Biochemist: The target is the ferredoxin subunit of an actinomycete bifunctional 3-phenylpropionate/cinnamic acid dioxygenase: MIPVCRLDDLPAGESVRIDTTPPIAVFNADGELYAIDDTCTHQDASLSEGWLEGCLVECPLHAASFDLRTGRPTCLPARRAVRTHRVTVDDGIVHVHVAAEVVAVVASEEEGTAA

The starting binder is a nanobody: ELQLVESGGGLVQAGGSLTVSCAASGFTLSSFTMGWSRQAPGKERELVAAIYSDGSTDYADTVKGRFTISRDNAKNTLYLQMNSLKPEDTAMYYCAANHASSRRMKDSLFLYWGQGTQVTVSG

Where do they meet?

Structural biologist: Around the target's strand residues Ile2 to Cys5 and Val16 to Ile18, plus helical Asp9 and loop residue Asp19. Numbering is sequential along each chain, with no antibody scheme. The nanobody mostly uses its third binding loop, CDR3. Every structure and every verdict on binding here is computed rather than measured.

Biochemist: Step one changes the nanobody's serine 31 to arginine, serine 101 to aspartate and arginine 103 to glutamine. What happens?

Structural biologist: It ranks worse. Ser31 and Arg103 only graze the target, while Ser101 pairs its backbone with that of target Arg17. Aspartate might be repelled by nearby target Asp19, but the variant cannot be placed reliably, so that is an inference.

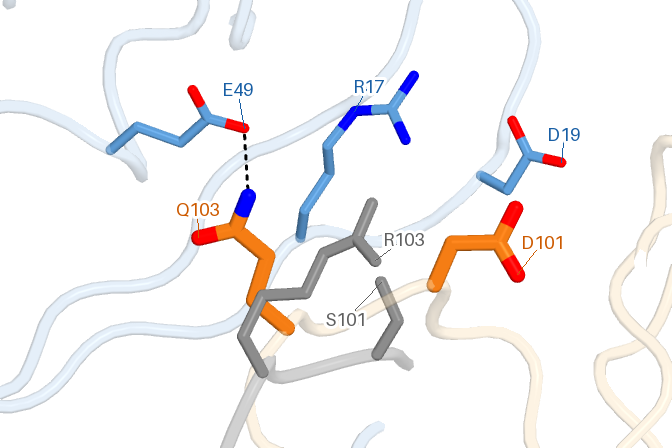
Serine 101 to aspartate and arginine 103 to glutamine near target Arg17, Asp19 and Glu49, with old side chains gray, new ones orange and target residues blue. Throughout, dashed lines are the polar contacts of just the one model drawn; only those that persist from model to model count as bonds in the text.

Biochemist: And serine 101 to aspartate with serine 102 to threonine and phenylalanine 110 to tyrosine?

Structural biologist: Predicted binding is weaker, with no dependable pose. Ser102 only brushes target Ser15 and Val16, and Phe110 has no steady partner. The recurring Asp101 is a suspect, though not isolated.

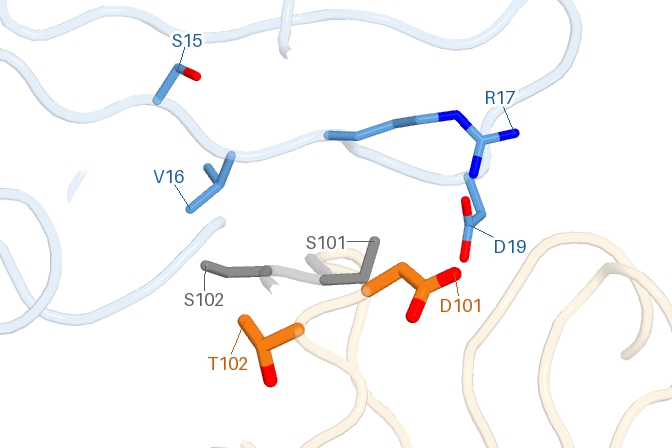
Serine 101 to aspartate and serine 102 to threonine near target Ser15, Val16, Arg17 and Asp19.

Biochemist: What about arginine 104 to methionine, leucine 109 to tyrosine and tyrosine 112 to phenylalanine?

Structural biologist: The modelled interaction gets weaker. Arg104 forms a salt bridge with target Glu14 and a hydrogen bond to the backbone of target Asp9, whereas Leu109 and Tyr112 hardly engage. The new arrangement is uncertain, but neutral methionine cannot keep that bridge.

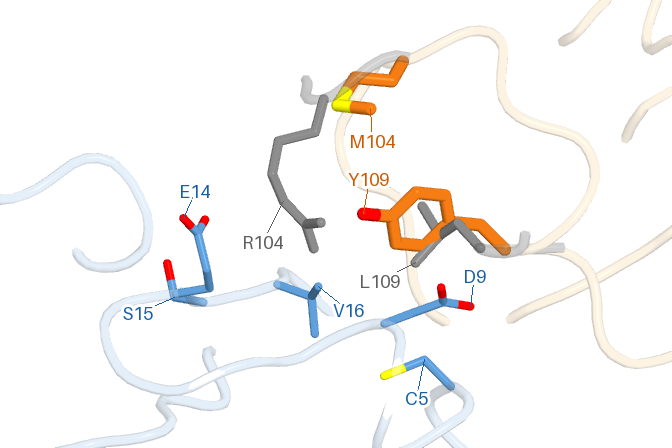
Leucine 109 to tyrosine and arginine 104 to methionine near target Cys5, Asp9, Glu14 and Val16.

Biochemist: Serine 53 to aspartate, with serine 108 to isoleucine?

Structural biologist: That ranks worse. Ser53, in CDR2, hydrogen-bonds to target Asp19, and Ser108 to target Asp9. No clear pose emerges, but an acid and a hydrocarbon probably suit those carboxylates less than hydroxyls do.

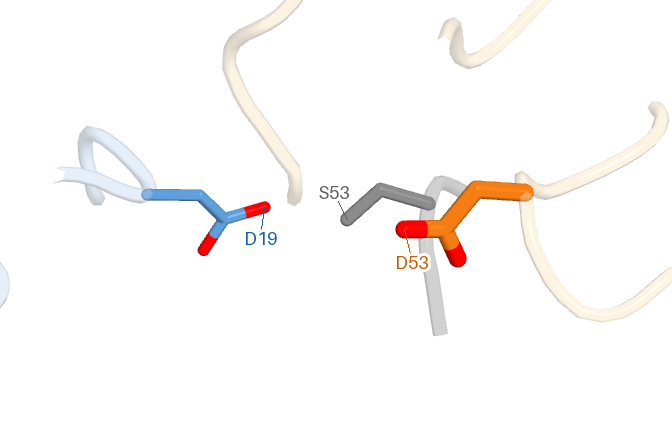
Serine 53 to aspartate beside target Asp19.

Biochemist: Serine 53 to arginine, histidine 99 to aspartate and arginine 104 to glutamate?

Structural biologist: Predicted binding is weaker, so the start remains the working design. His99 rests against target Ile2 and Pro3, a greasy spot for an acid, and Glu104 could repel target Glu14. Without a trustworthy pose, both reasons are tentative.

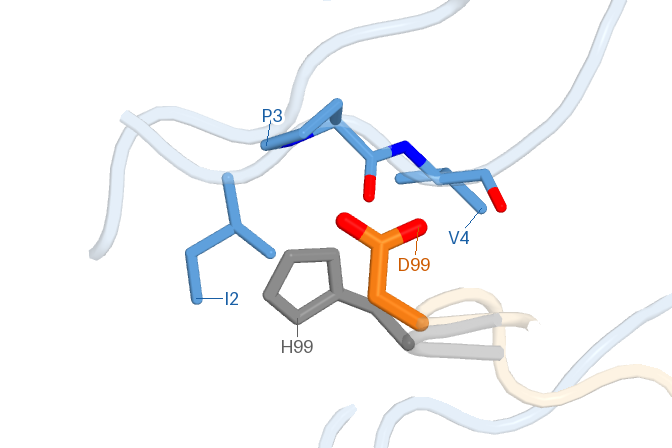
Histidine 99 to aspartate, laid onto the earlier design's pose, near target Ile2, Pro3 and Val4.

Biochemist: What does leucine 109 to phenylalanine do?

Structural biologist: The modelled interaction gets much stronger, and this becomes the working design. Leucine only skims target Cys5, Asp9 and Val16, while phenylalanine packs against Cys5 and Val16. The larger ring seems to fill a hydrophobic patch between the strand segments. The nanobody's His99 also shifts from target Ile2 and Pro3 to Ile18.

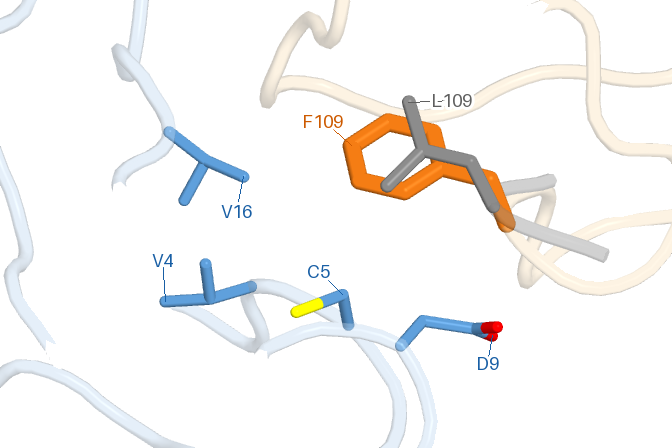
Leucine 109 to phenylalanine among target Val4, Cys5, Asp9 and Val16.

Biochemist: Then alanine 100 to isoleucine?

Structural biologist: It ranks far worse. Ala100 sits against target Val4, and the variant has no reliable placement. Perhaps the loop, in this sequence, cannot accommodate the branched side chain.

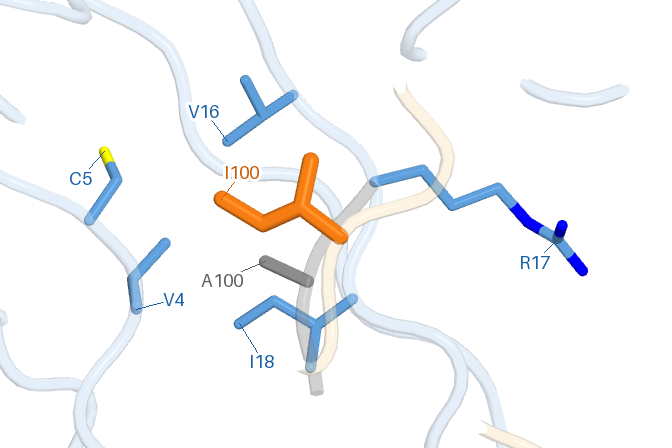
Alanine 100 to isoleucine near target Val4, Cys5, Val16 and Ile18.

Biochemist: Serine 101 to glycine?

Structural biologist: Predicted binding is weaker. The backbone hydrogen bond to target Arg17 survives, and His99 trades target Ile18 for Ile2. Those contacts explain little, though glycine may loosen the loop.

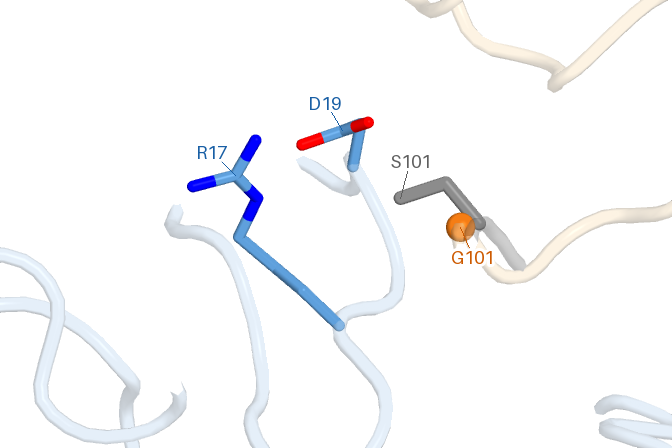
Serine 101 to glycine beside target Arg17 and Asp19.

Biochemist: How about serine 31 to lysine, arginine 104 to valine and leucine 111 to tyrosine?

Structural biologist: The modelled interaction gets much weaker, and the pose is unresolved. Valine cannot keep Arg104's salt bridge to target Glu14, and tyrosine may crowd the place where Leu111 meets target Pro3 and Cys5. The effects cannot be separated.

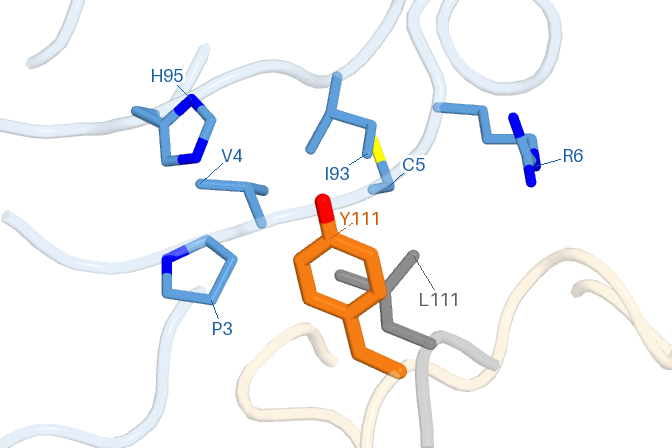
Leucine 111 to tyrosine near target Pro3, Cys5 and Ile93.

Biochemist: Alanine 100 to valine, plus serine 101 to alanine?

Structural biologist: This pair ranks far worse. The original residues hold target Val4 and the backbone of target Arg17. Alanine could still make that backbone bond, yet no convincing pose appears.

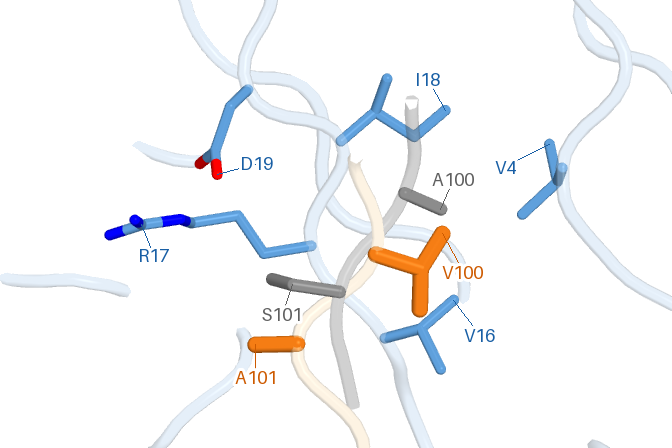
Alanine 100 to valine and serine 101 to alanine near target Val4, Val16, Arg17 and Asp19.

Biochemist: And alanine 100 to valine alone?

Structural biologist: Predicted binding is again much weaker, with no settled pose, so valine is enough to cause such a drop. Like isoleucine, it branches next to the backbone, which may disturb this version of the loop at target Val4.

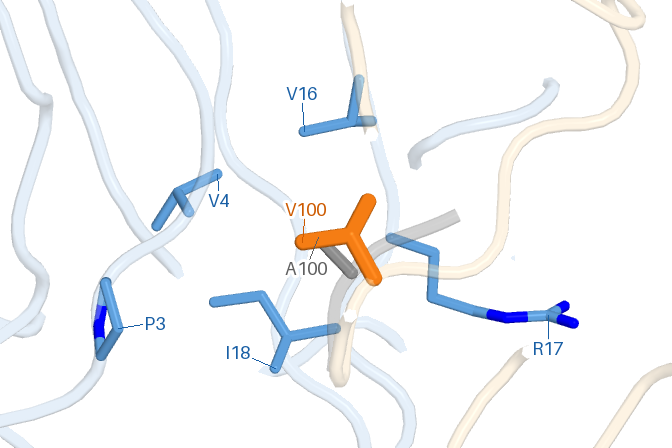
Alanine 100 to valine near target Pro3, Val4, Val16 and Ile18.

Biochemist: Histidine 99 to tyrosine, alanine 100 to aspartate and serine 102 to tryptophan?

Structural biologist: That ranks far worse. His99 and Ala100 lie against target Ile18 and Val4, and Ser102 grazes target Val16. The new geometry is unclear, but burying a charge between two added bulky rings could be costly.

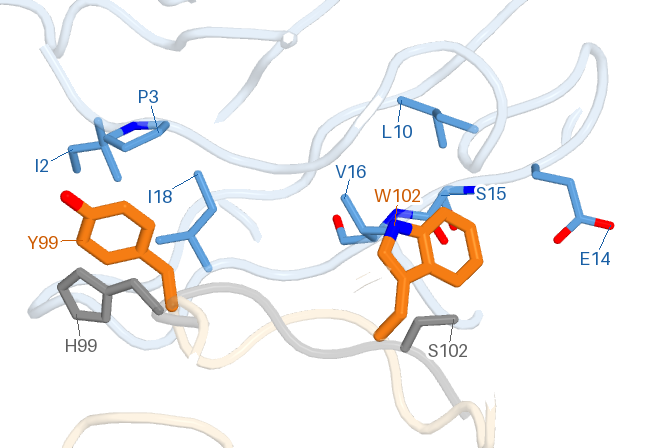
Histidine 99 to tyrosine and serine 102 to tryptophan, laid onto the earlier design's pose, near target Ile2, Val16 and Ile18.

Biochemist: Asparagine 98 to glutamate, histidine 99 to glutamate and leucine 111 to tyrosine?

Structural biologist: The modelled interaction gets far weaker, with no credible placement. Asn98 hydrogen-bonds to the backbone of target Val4, while His99 and Leu111 cover nonpolar target residues. Two acids seem a poor match for that surface.

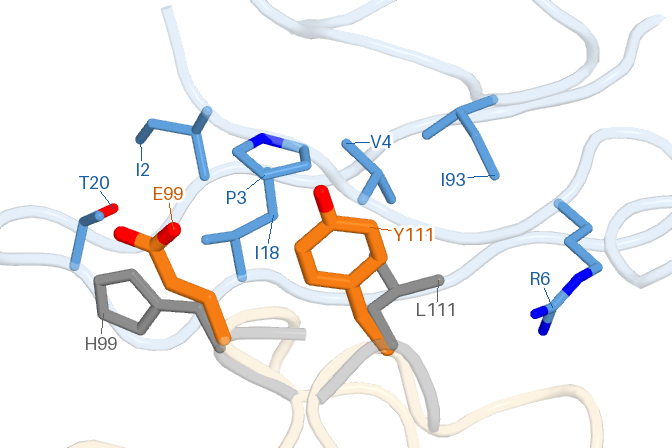
Leucine 111 to tyrosine and histidine 99 to glutamate, laid onto the earlier design's pose, near target Ile2, Pro3, Val4 and Ile18.

Biochemist: Histidine 99 to isoleucine, with serine 108 to glutamate?

Structural biologist: Predicted binding is much weaker. Ile99 looks comfortable, touching target Ile2 and Ile18 and pairing backbones with target Asp19. But Ser108's hydrogen bonds to target Arg6 and Asp9 give way to a negative charge beside Asp9, so repulsion is the likelier cause.

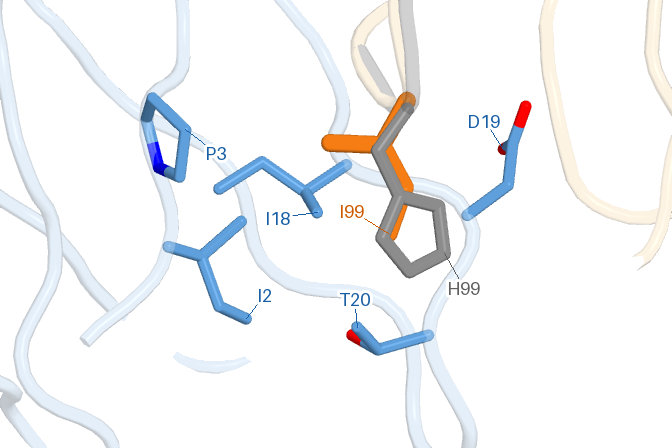
Histidine 99 to isoleucine near target Ile2, Ile18 and Asp19.

Biochemist: Asparagine 98 to threonine, alanine 100 to leucine and phenylalanine 110 to methionine?

Structural biologist: It ranks better, and all three substitutions join Phe109 in the working design. Leu100 reaches target Val16 as well as Val4, His99 regains target Ile2, and Ser101 adds hydrogen bonds to target Arg17 and Asp19. In exchange, positions 98 and 110 lose their hydrogen bonds to target Val4 and Arg6, Arg104 loses its salt bridge, and Phe109 leaves target Cys5. The loop apparently settles differently, though no single substitution can take the credit.

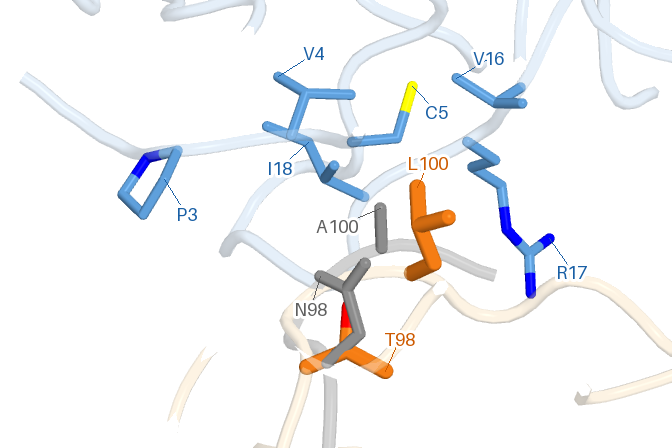
Alanine 100 to leucine and asparagine 98 to threonine near target Pro3, Val4, Val16 and Ile18.

Biochemist: Serine 31 to aspartate, phenylalanine 109 to glutamate and leucine 111 to arginine?

Structural biologist: The modelled interaction gets much weaker. In the working design, Phe109 lies against target Asp9, and Leu111 covers target Pro3, Val4 and Cys5. The variant's pose is doubtful, but it would plausibly set acid against acid and bury an arginine.

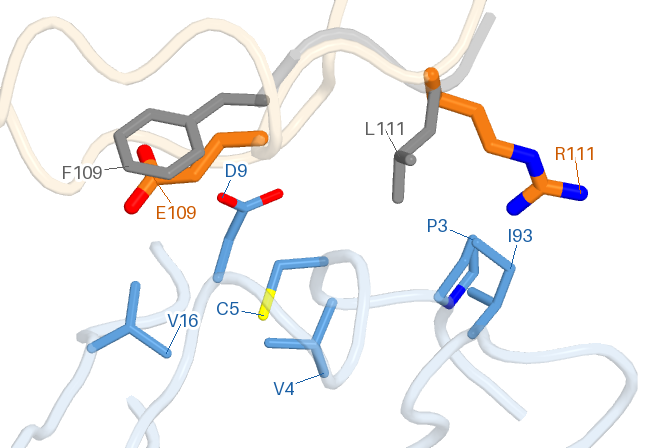
Leucine 111 to arginine and phenylalanine 109 to glutamate near target Pro3, Cys5, Asp9 and Val16.

Biochemist: Leucine 100 to isoleucine, with serine 108 to asparagine?

Structural biologist: Predicted binding is stronger, and both are carried forward. Ile100 adds target Cys5 to Val4 and Val16, while Asn108 keeps the hydrogen bond to target Asp9 and also packs against it. Ser101 and Phe109 gain packing with target Asp19 and Val16 respectively, although the nanobody's Lys106 loses a salt bridge to Asp9. Isoleucine ranks far worse in step seven, so its fit probably depends on the neighbouring substitutions.

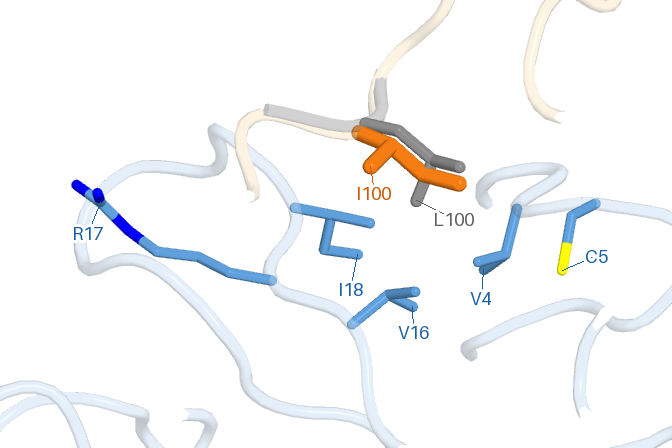
Leucine 100 to isoleucine among target Val4, Cys5, Val16 and Ile18.

Biochemist: Isoleucine 100 to valine, with serine 101 to alanine?

Structural biologist: That ranks far worse. Valine keeps target Val4 and Val16 but misses Cys5. Alanine retains the backbone bond to target Arg17 and packs there, but loses serine's hydrogen bond and packing with target Asp19. Either loss could matter.

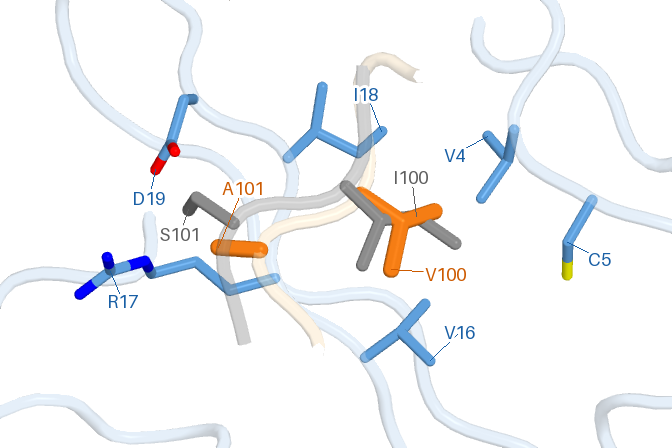
Isoleucine 100 to valine and serine 101 to alanine near target Val4, Cys5, Val16, Arg17 and Asp19.

Biochemist: Which design ranks best overall?

Structural biologist: The one from step seventeen, carrying Thr98, Ile100, Asn108, Phe109 and Met110: ELQLVESGGGLVQAGGSLTVSCAASGFTLSSFTMGWSRQAPGKERELVAAIYSDGSTDYADTVKGRFTISRDNAKNTLYLQMNSLKPEDTAMYYCAATHISSRRMKDNFMLYWGQGTQVTVSG

It ranks far better than the start, and its interface is predicted with moderate confidence.

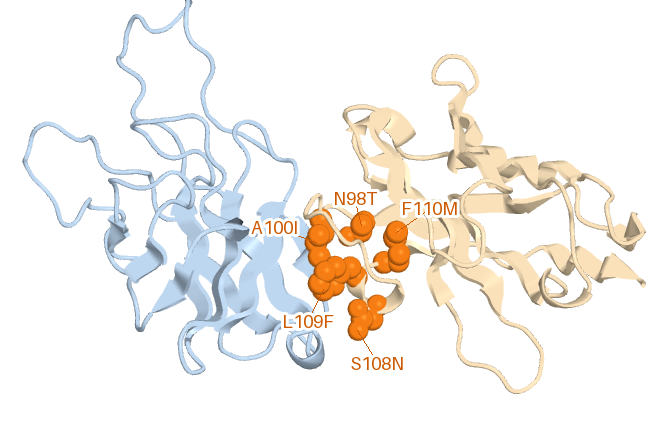
The whole final complex, with the target pale blue, the binder pale orange and side chains that differ from the start as orange spheres.

Biochemist: So what does this target want from a binder?

Structural biologist: The predictions favor a CDR3 that covers the nonpolar face of the target's strands. Phenylalanine at 109, ending up against target Val16 and Asp9, has the clearest support. Leu111 covers target Pro3 to Cys5, and His99 meets target Ile2, Pro3 and Ile18. At 100, leucine or isoleucine spans target Val4 and Val16, but they rank well only in designs that also carry Thr98 and Met110.

Around that core, the predictions favor neutral hydrogen-bond donors facing the target's acids: Ser53 and Ser101 for Asp19, and asparagine or serine at 108 for Asp9. The backbones at 99 and 101 pair with target Asp19 and Arg17. They disfavor glycine at 101 and valine at 100 and, judging from combined substitutions, acids near the target's carboxylates or charges on its hydrophobic patch.